# Side-chain changes in a minibinder against a flavodoxin-like protein

The target is a flavodoxin-like fold domain-containing protein from Weeksellaceae.

Target sequence: MNKQIIINGSHHRTGKTTELIKEIYPEITSLKLIDFTIEIYNYDEVYSDKDQFLEIINQILAYDEIIFATPVYWYSMSSLMKIFFDRLTDLIGSQEPIGRKLMGKKVRVITSSIGNHLGENFFLPFEETVTYMHLEYLGGKHYLNKK

Starting minibinder sequence: MSEEERQALQRRFRDAHRHLSRLFKNPESTVEQIDAAIAELKAALDAFNEAAGDPNDPDAKKIRNGYRFLKNYWEEQKAQ

A model of the two together, with the target as the first chain:
């Protein structure tokens, strides 16, 4: 059985990205990054006791497929999603054993925006990052926000 | 090390990393093919380290971590 978890990078708990998730994946567990404290990546990989990045990763470990959901901000993923993606560096560095436990998991990406002008490289950072970590990239899909 | 040389050595490592990752996903890959790909990844790492000459080079750190990540994965797969 393919257990799925959604990682929602929207800066709004009830915005258009959350509405899209409810429409497409109404019964799938969803974690909203805005509900966690995720400190920005630092070169020493040392964070305060308030940092919750590994808490999120440990929840992800129970699932077979990760669905990243983000609005389009300035042709790219949200800043919360980017902070989360930057912190994946820890999983190759100081937290490498945990990173190896993610290997083989599947990844999908969904994004939404008002216009249909998604740049051709929008999904490339997702694909390159997850492939580098030996996750299986299943692709991305762009949805047009409702009128 | 010139910027052009740095970029070329980084490309060599990235290409080796991608090749190894493709072998991991291919069920027909042999132990010999994967071991050879790991050797090339190590050679690319060593070439960058030699040219950089500084173990604290930020790109050298990233390359060492990338090598270790895939090598450790392979060692775990062989143990299973």
């Amino acid at each position: 059985m393919n257990k799925q978890i959604i990682i929602n990078g929207s800066h709004h708990r009830t915005g258009k990205t959350t509405e899209l998730i409810k429409e497409i994946y109404p019964e799938i567990t969803s974690l909203k990054l805005i509900d966690f404290t995720i400190e920005i990546y630092n070169y020493d990989e040392v964070y305060s006791d308030k940092d919750q990045f590994l808490e999120i990763i440990n929840q992800i470990l129970a699932y077979d497929e990760i669905i990243f959901a983000t609005p389009v901000y300035w042709y790219s993923m949200s800043s919360l999603m980017k902070i989360f993606f930057d912190r994946l560096t820890d999983l190759i560095g100081s937290q490498e054993p945990i990173g190896r436990k993610l290997m083989g998991k599947k990844v999908r990406v969904i994004t939404s925006s008002i216009g249909n002008h998604l740049g051709e490289n929008f999904f490339l950072p997702f694909e390159e990052t997850v492939t580098y970590m030996h996750l299986e990239y299943l692709g991305g899909k762009h949805y047009l926000n409702k009128k | 090390m010139s910027e052009e040389e740095r970029q070329a050595l980084q490309r060599r490592f990235r290409d080796a990393h991608r090749h190894l990752s493709r072998l991991f996903k291919n069920p027909e890959s042999t132990v010999e093919q994967i071991d050879a790909a790991i050797a090339e990844l190590k050679a690319a790492l060593d070439a960058f380290n030699e040219a950089a000459g500084d173990p604290n080079d930020p790109d050298a750190k990233k390359i060492r971590n990338g090598y270790r990540f895939l090598k450790n994965y392979w060692e775990e797969q062989k143990a299973q």

All structures here are computed, and every effect on binding is a prediction drawn from them rather than a measurement.

## Helices 1 and 3 against target G93 and E128–H134

Once K25L, N65K and R68N are in the binder, predicted affinity is lower than that of the starting design, which is retained. Originally, K25 on helix 1 grazes target L135, while on helix 3 N65 rests against target I92 and G93 and R68 hydrogen-bonds to the G93 backbone. The variant cannot be placed reliably on the target. Asparagine may be too short to replace the arginine, but no change is isolated.

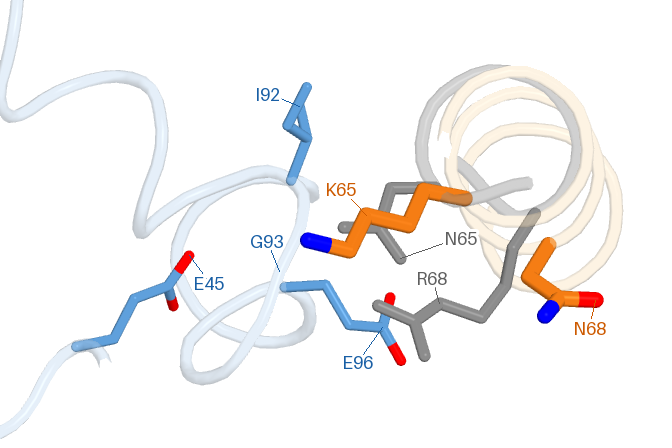
N65K and R68N near target I92, G93 and E96, with old side chains in gray, new ones in orange and target residues in blue. Only one of the repeated predictions is pictured each time, with dashes for its possible hydrogen bonds; the description keeps to bonds found in a majority of the models.

The computed effect of H17N is much tighter binding, and the change is carried forward. On helix 1, histidine only leans on target Y132, whereas asparagine hydrogen-bonds to the Y132 backbone and to target H134. Binder F13, L20 and Y73 also gain contacts with target Y132, H134 and R100, respectively. The compact amide may let the surrounding surfaces settle together.

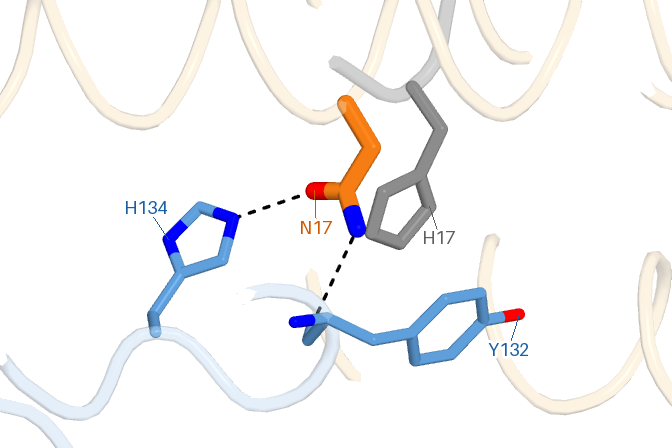
H17N beside target Y132 and H134.

In the F13Y, F69A and N72D variant, the binder's modelled hold is far weaker, and the changes are dropped. Beforehand, F13 contacts target Y132, F69 lies among target I92, G99, R100 and M103, and N72 hydrogen-bonds to target E96. No dependable arrangement emerges afterward. Alanine would remove a broad nonpolar surface and aspartate would put negative charge beside E96, so either could contribute.

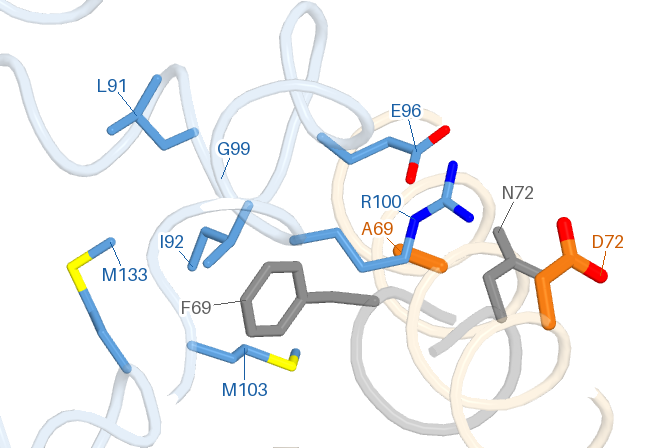
F69A and N72D with target I92, E96, R100 and M103.

For the R14H, R18Y and K25Y variant, we expect much weaker binding than for the best design so far, which stands. Both helix 1 arginines form salt bridges with target E128, while K25 scarcely reaches target E136. The new contacts are uncertain, but neither tyrosine nor a mostly neutral histidine supplies arginine's charge, which plausibly accounts for part of the loss.

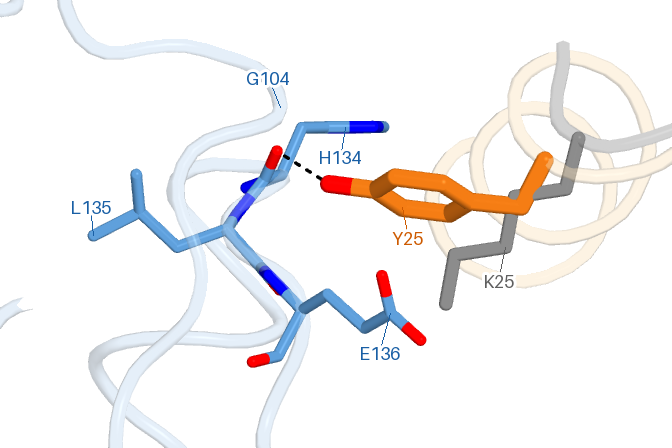
K25Y near target H134, L135 and E136.

## Around target M103 and H134, and binder helix 2

Relative to the best design so far, L70S greatly strengthens the predicted association, and it joins H17N. Leucine on helix 3 sits against target H134, whereas serine hydrogen-bonds to it. Binder K25, K62 and F69 gain contacts with target E136, Y132 and H134, respectively, although S21 loses its packing against H134. A small hydroxyl side chain probably suits the polar imidazole better than a bulky hydrocarbon does.

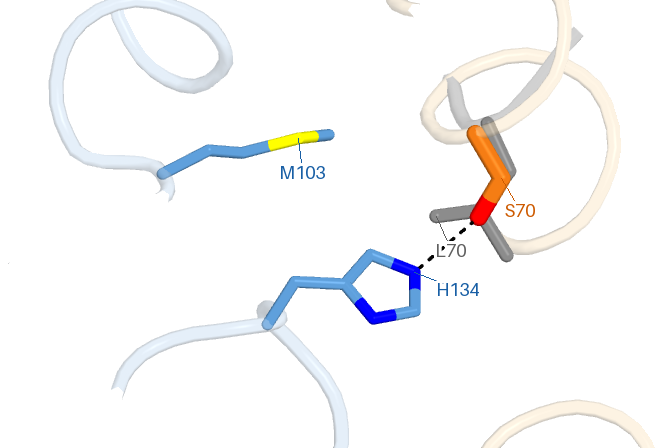
L70S beside target M103 and H134.

With F69Y in the sequence, predicted affinity is essentially unchanged, and the design is not adopted. Phenylalanine on helix 3 already contacts target I92, G99, R100, M103, M133 and H134. Tyrosine keeps these, reaches target E96 and hydrogen-bonds to the backbones of G99 and M133. The new bonds may only repay the cost of taking the hydroxyl out of water.

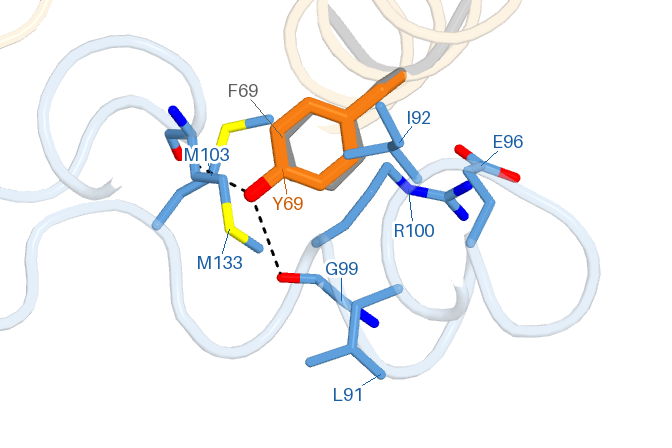
F69Y among target I92, E96, G99, R100, M103 and M133.

Computed binding for V31P is about the same, so valine stays. Neither residue makes a lasting contact with the target from this helix 2 position. Proline often disrupts helices, but may be tolerated here because it lies near the start of one.

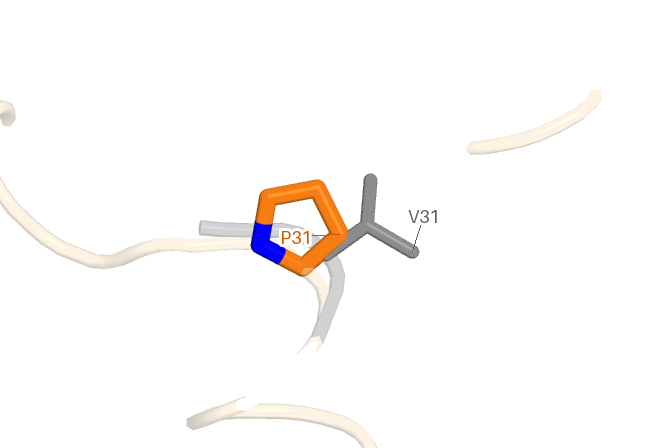
V31P, with no target residue close enough to be drawn.

In the N17H, S70L and Q77K variant, the predicted hold is far weaker, and the design is set aside. H17 still bonds to the target Y132 backbone, but positions 17 and 70 both lose their hydrogen bonds to target H134, and L70 merely brushes target M103. The packing of binder F13 and L20 and the R14 salt bridge also disappear. Position 77 has no steady target contact either way, so the two reversions are the likelier cause.

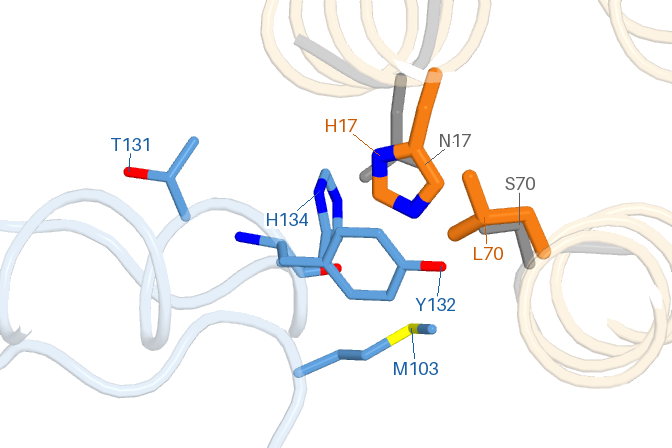
N17H and S70L with target M103, T131, Y132 and H134.

## The target's H134–E136 loop and its surroundings

For the K25L variant, we expect binding on par with the best design so far, which is kept. Lysine and leucine both lie against target E136 from the end of helix 1. Lysine forms no salt bridge there, so its hydrocarbon stem may be what matters, and leucine can offer a similar surface.

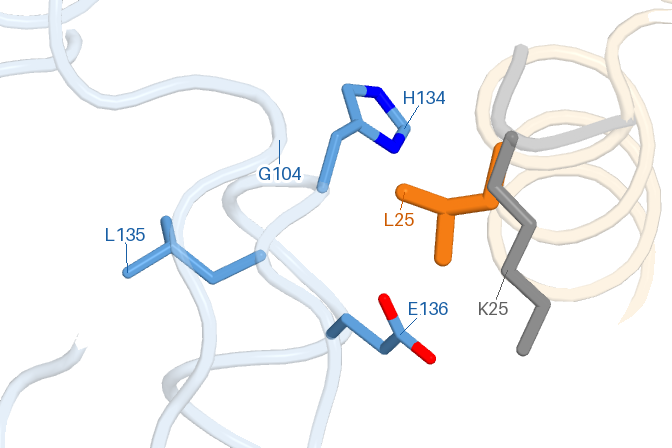
K25L near target G104, L135 and E136.

Relative to the best design so far, K25L, L45A and F69Y together strengthen the modelled association, and all three are carried forward. L25 keeps the contact with target E136, Y69 again adds bonds to the target G99 and M133 backbones, and binder S21 regains its packing against target H134. Position 45, on helix 2, has no persistent target contact before or after. K25L and F69Y are each neutral alone and L45A is not tested alone, so the gain belongs to the combination, and the contacts do not settle its source.

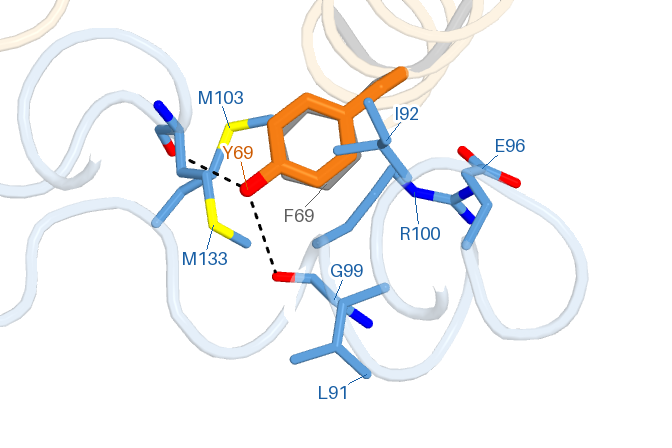
F69Y with target I92, G99, M103 and M133.

Once N17H alone is introduced, predicted affinity is far lower, and asparagine is retained. Histidine here keeps the hydrogen bonds to the target Y132 backbone and to H134, and also presses against both residues, so the contacts do not explain the loss. The larger ring may fit less comfortably, which would agree with the earlier comparisons at this position.

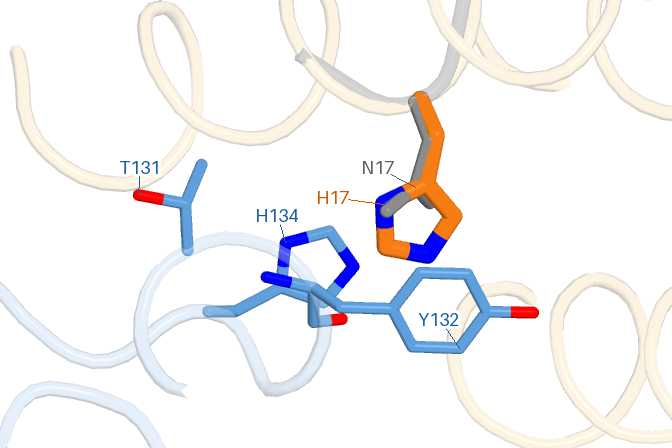
N17H beside target T131, Y132 and H134.

The computed result for F24N is weaker binding, so phenylalanine remains. Its ring on helix 1 lies against target H134, which asparagine hardly reaches. This suggests that H134 benefits from nonpolar cover as well as from hydrogen-bond partners.

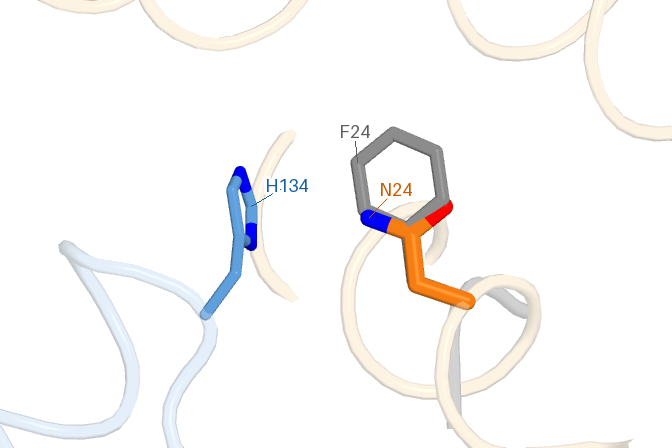
F24N beside target H134.

In the S21V, L25T and R68T variant, the modelled hold is much weaker, and none of the changes is kept. Valine still touches target H134 but lacks serine's hydrogen bonds to it and to the target T131 backbone. T25 loses target E136, and T68 trades arginine's bonds to the target I92 and G93 backbones for a glancing contact with E96. Binder Y69 also parts from H134. Any of these losses could contribute.

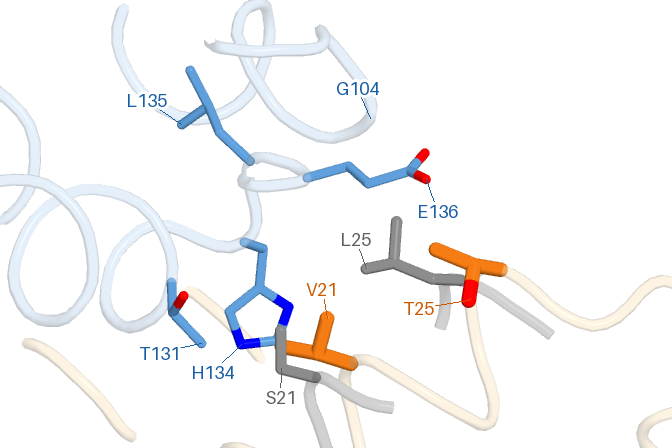
S21V and L25T with target T131, H134 and E136.

## The middle of binder helix 3

For the S70Y variant, we expect far weaker binding than for the best design so far, and serine stays. Serine hydrogen-bonds to target H134, while the tyrosine variant has no trustworthy bound position. Taken with the leucine result, this suggests that the site has little room, even for a side chain bearing a hydroxyl.

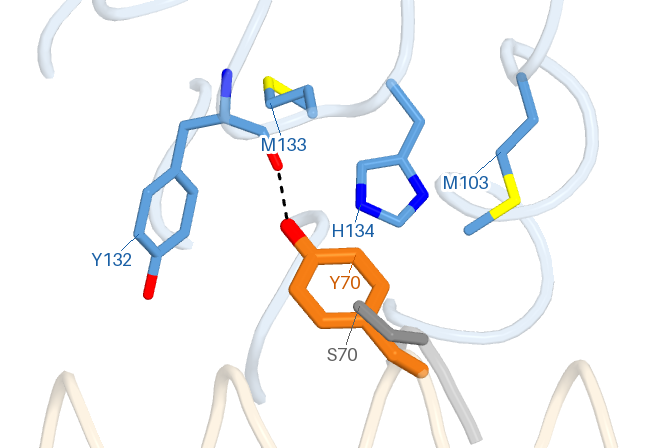
S70Y near target M103, Y132, M133 and H134.

Relative to the best design so far, N65D leaves the predicted association about the same and is not carried forward. Asparagine contacts target I92, and the similarly sized aspartate contacts both I92 and G93. Binder K61 gains a salt bridge with target E45, but these additions bring no evident net benefit.

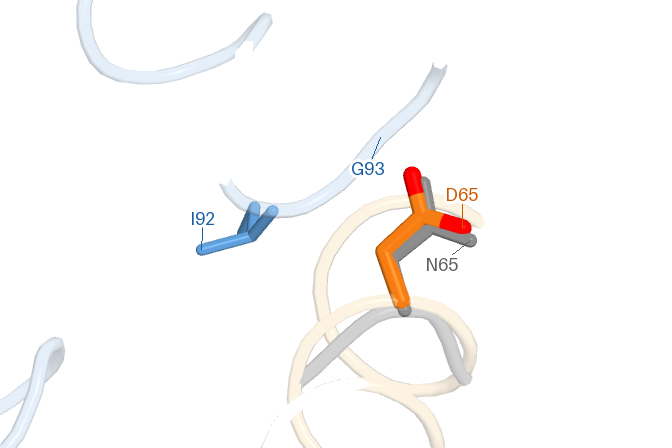
N65D beside target I92 and G93.

Once Y69T is in the sequence, expected affinity is much lower, and tyrosine is retained. Threonine hydrogen-bonds to the target I92 backbone and touches E96 and M103, but gives up target G99, R100, M133 and H134. Binder N72 also loses its packing against E96. A short side chain apparently cannot fill the space that either aromatic ring occupies.

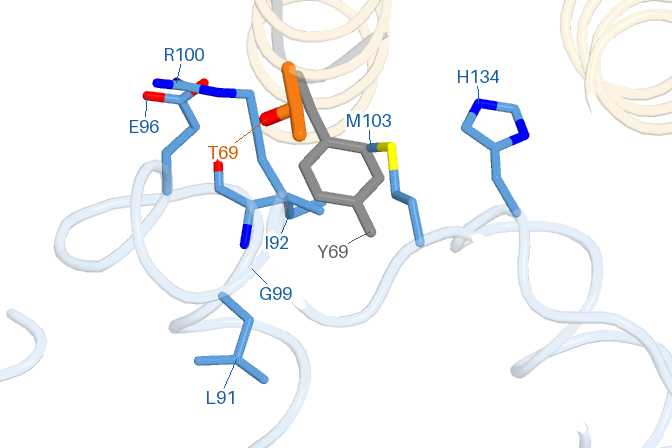
Y69T among target I92, E96, G99, R100 and M103.

## The whole interface

The best design overall carries H17N, K25L, L45A, F69Y and L70S. It is predicted to bind far better than the starting design, and its interface is modelled with confidence.

Final sequence: MSEEERQALQRRFRDANRHLSRLFLNPESTVEQIDAAIAELKAAADAFNEAAGDPNDPDAKKIRNGYRYSKNYWEEQKAQ

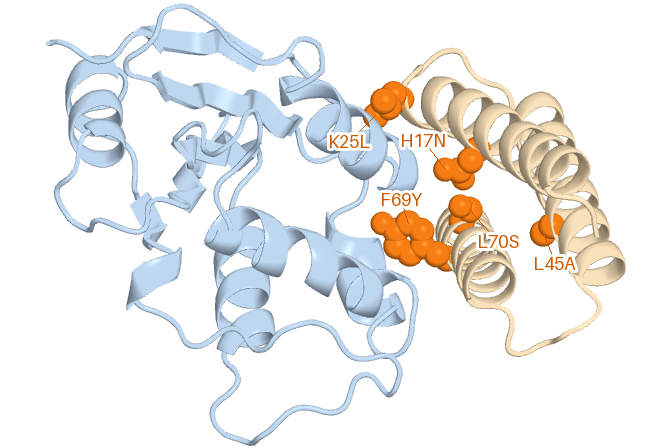
The final complex, with the target in pale blue, the binder in pale orange and side chains that differ from the start as orange spheres.

The predictions favor a binder that surrounds target H134 with small hydrogen-bonding side chains, N17, S21 and S70, backed by nonpolar L20 and F24. Single changes support positions 17, 24 and 70 directly. They also favor an aromatic ring at binder position 69, against target I92, G99, R100, M103 and M133, with phenylalanine and tyrosine about equal when compared alone.

Around this core, the models favor keeping binder R14 and R18 paired with target E128, R68 bonded to the target I92 and G93 backbones, and N72 bonded to target E96, although these are tested only in combined changes. Binder positions 25, 31 and 65 tolerate leucine, proline and aspartate, respectively. The changes to avoid, by prediction, are histidine at 17, a bulky residue at 70, and a short polar side chain in place of the ring at 24 or 69.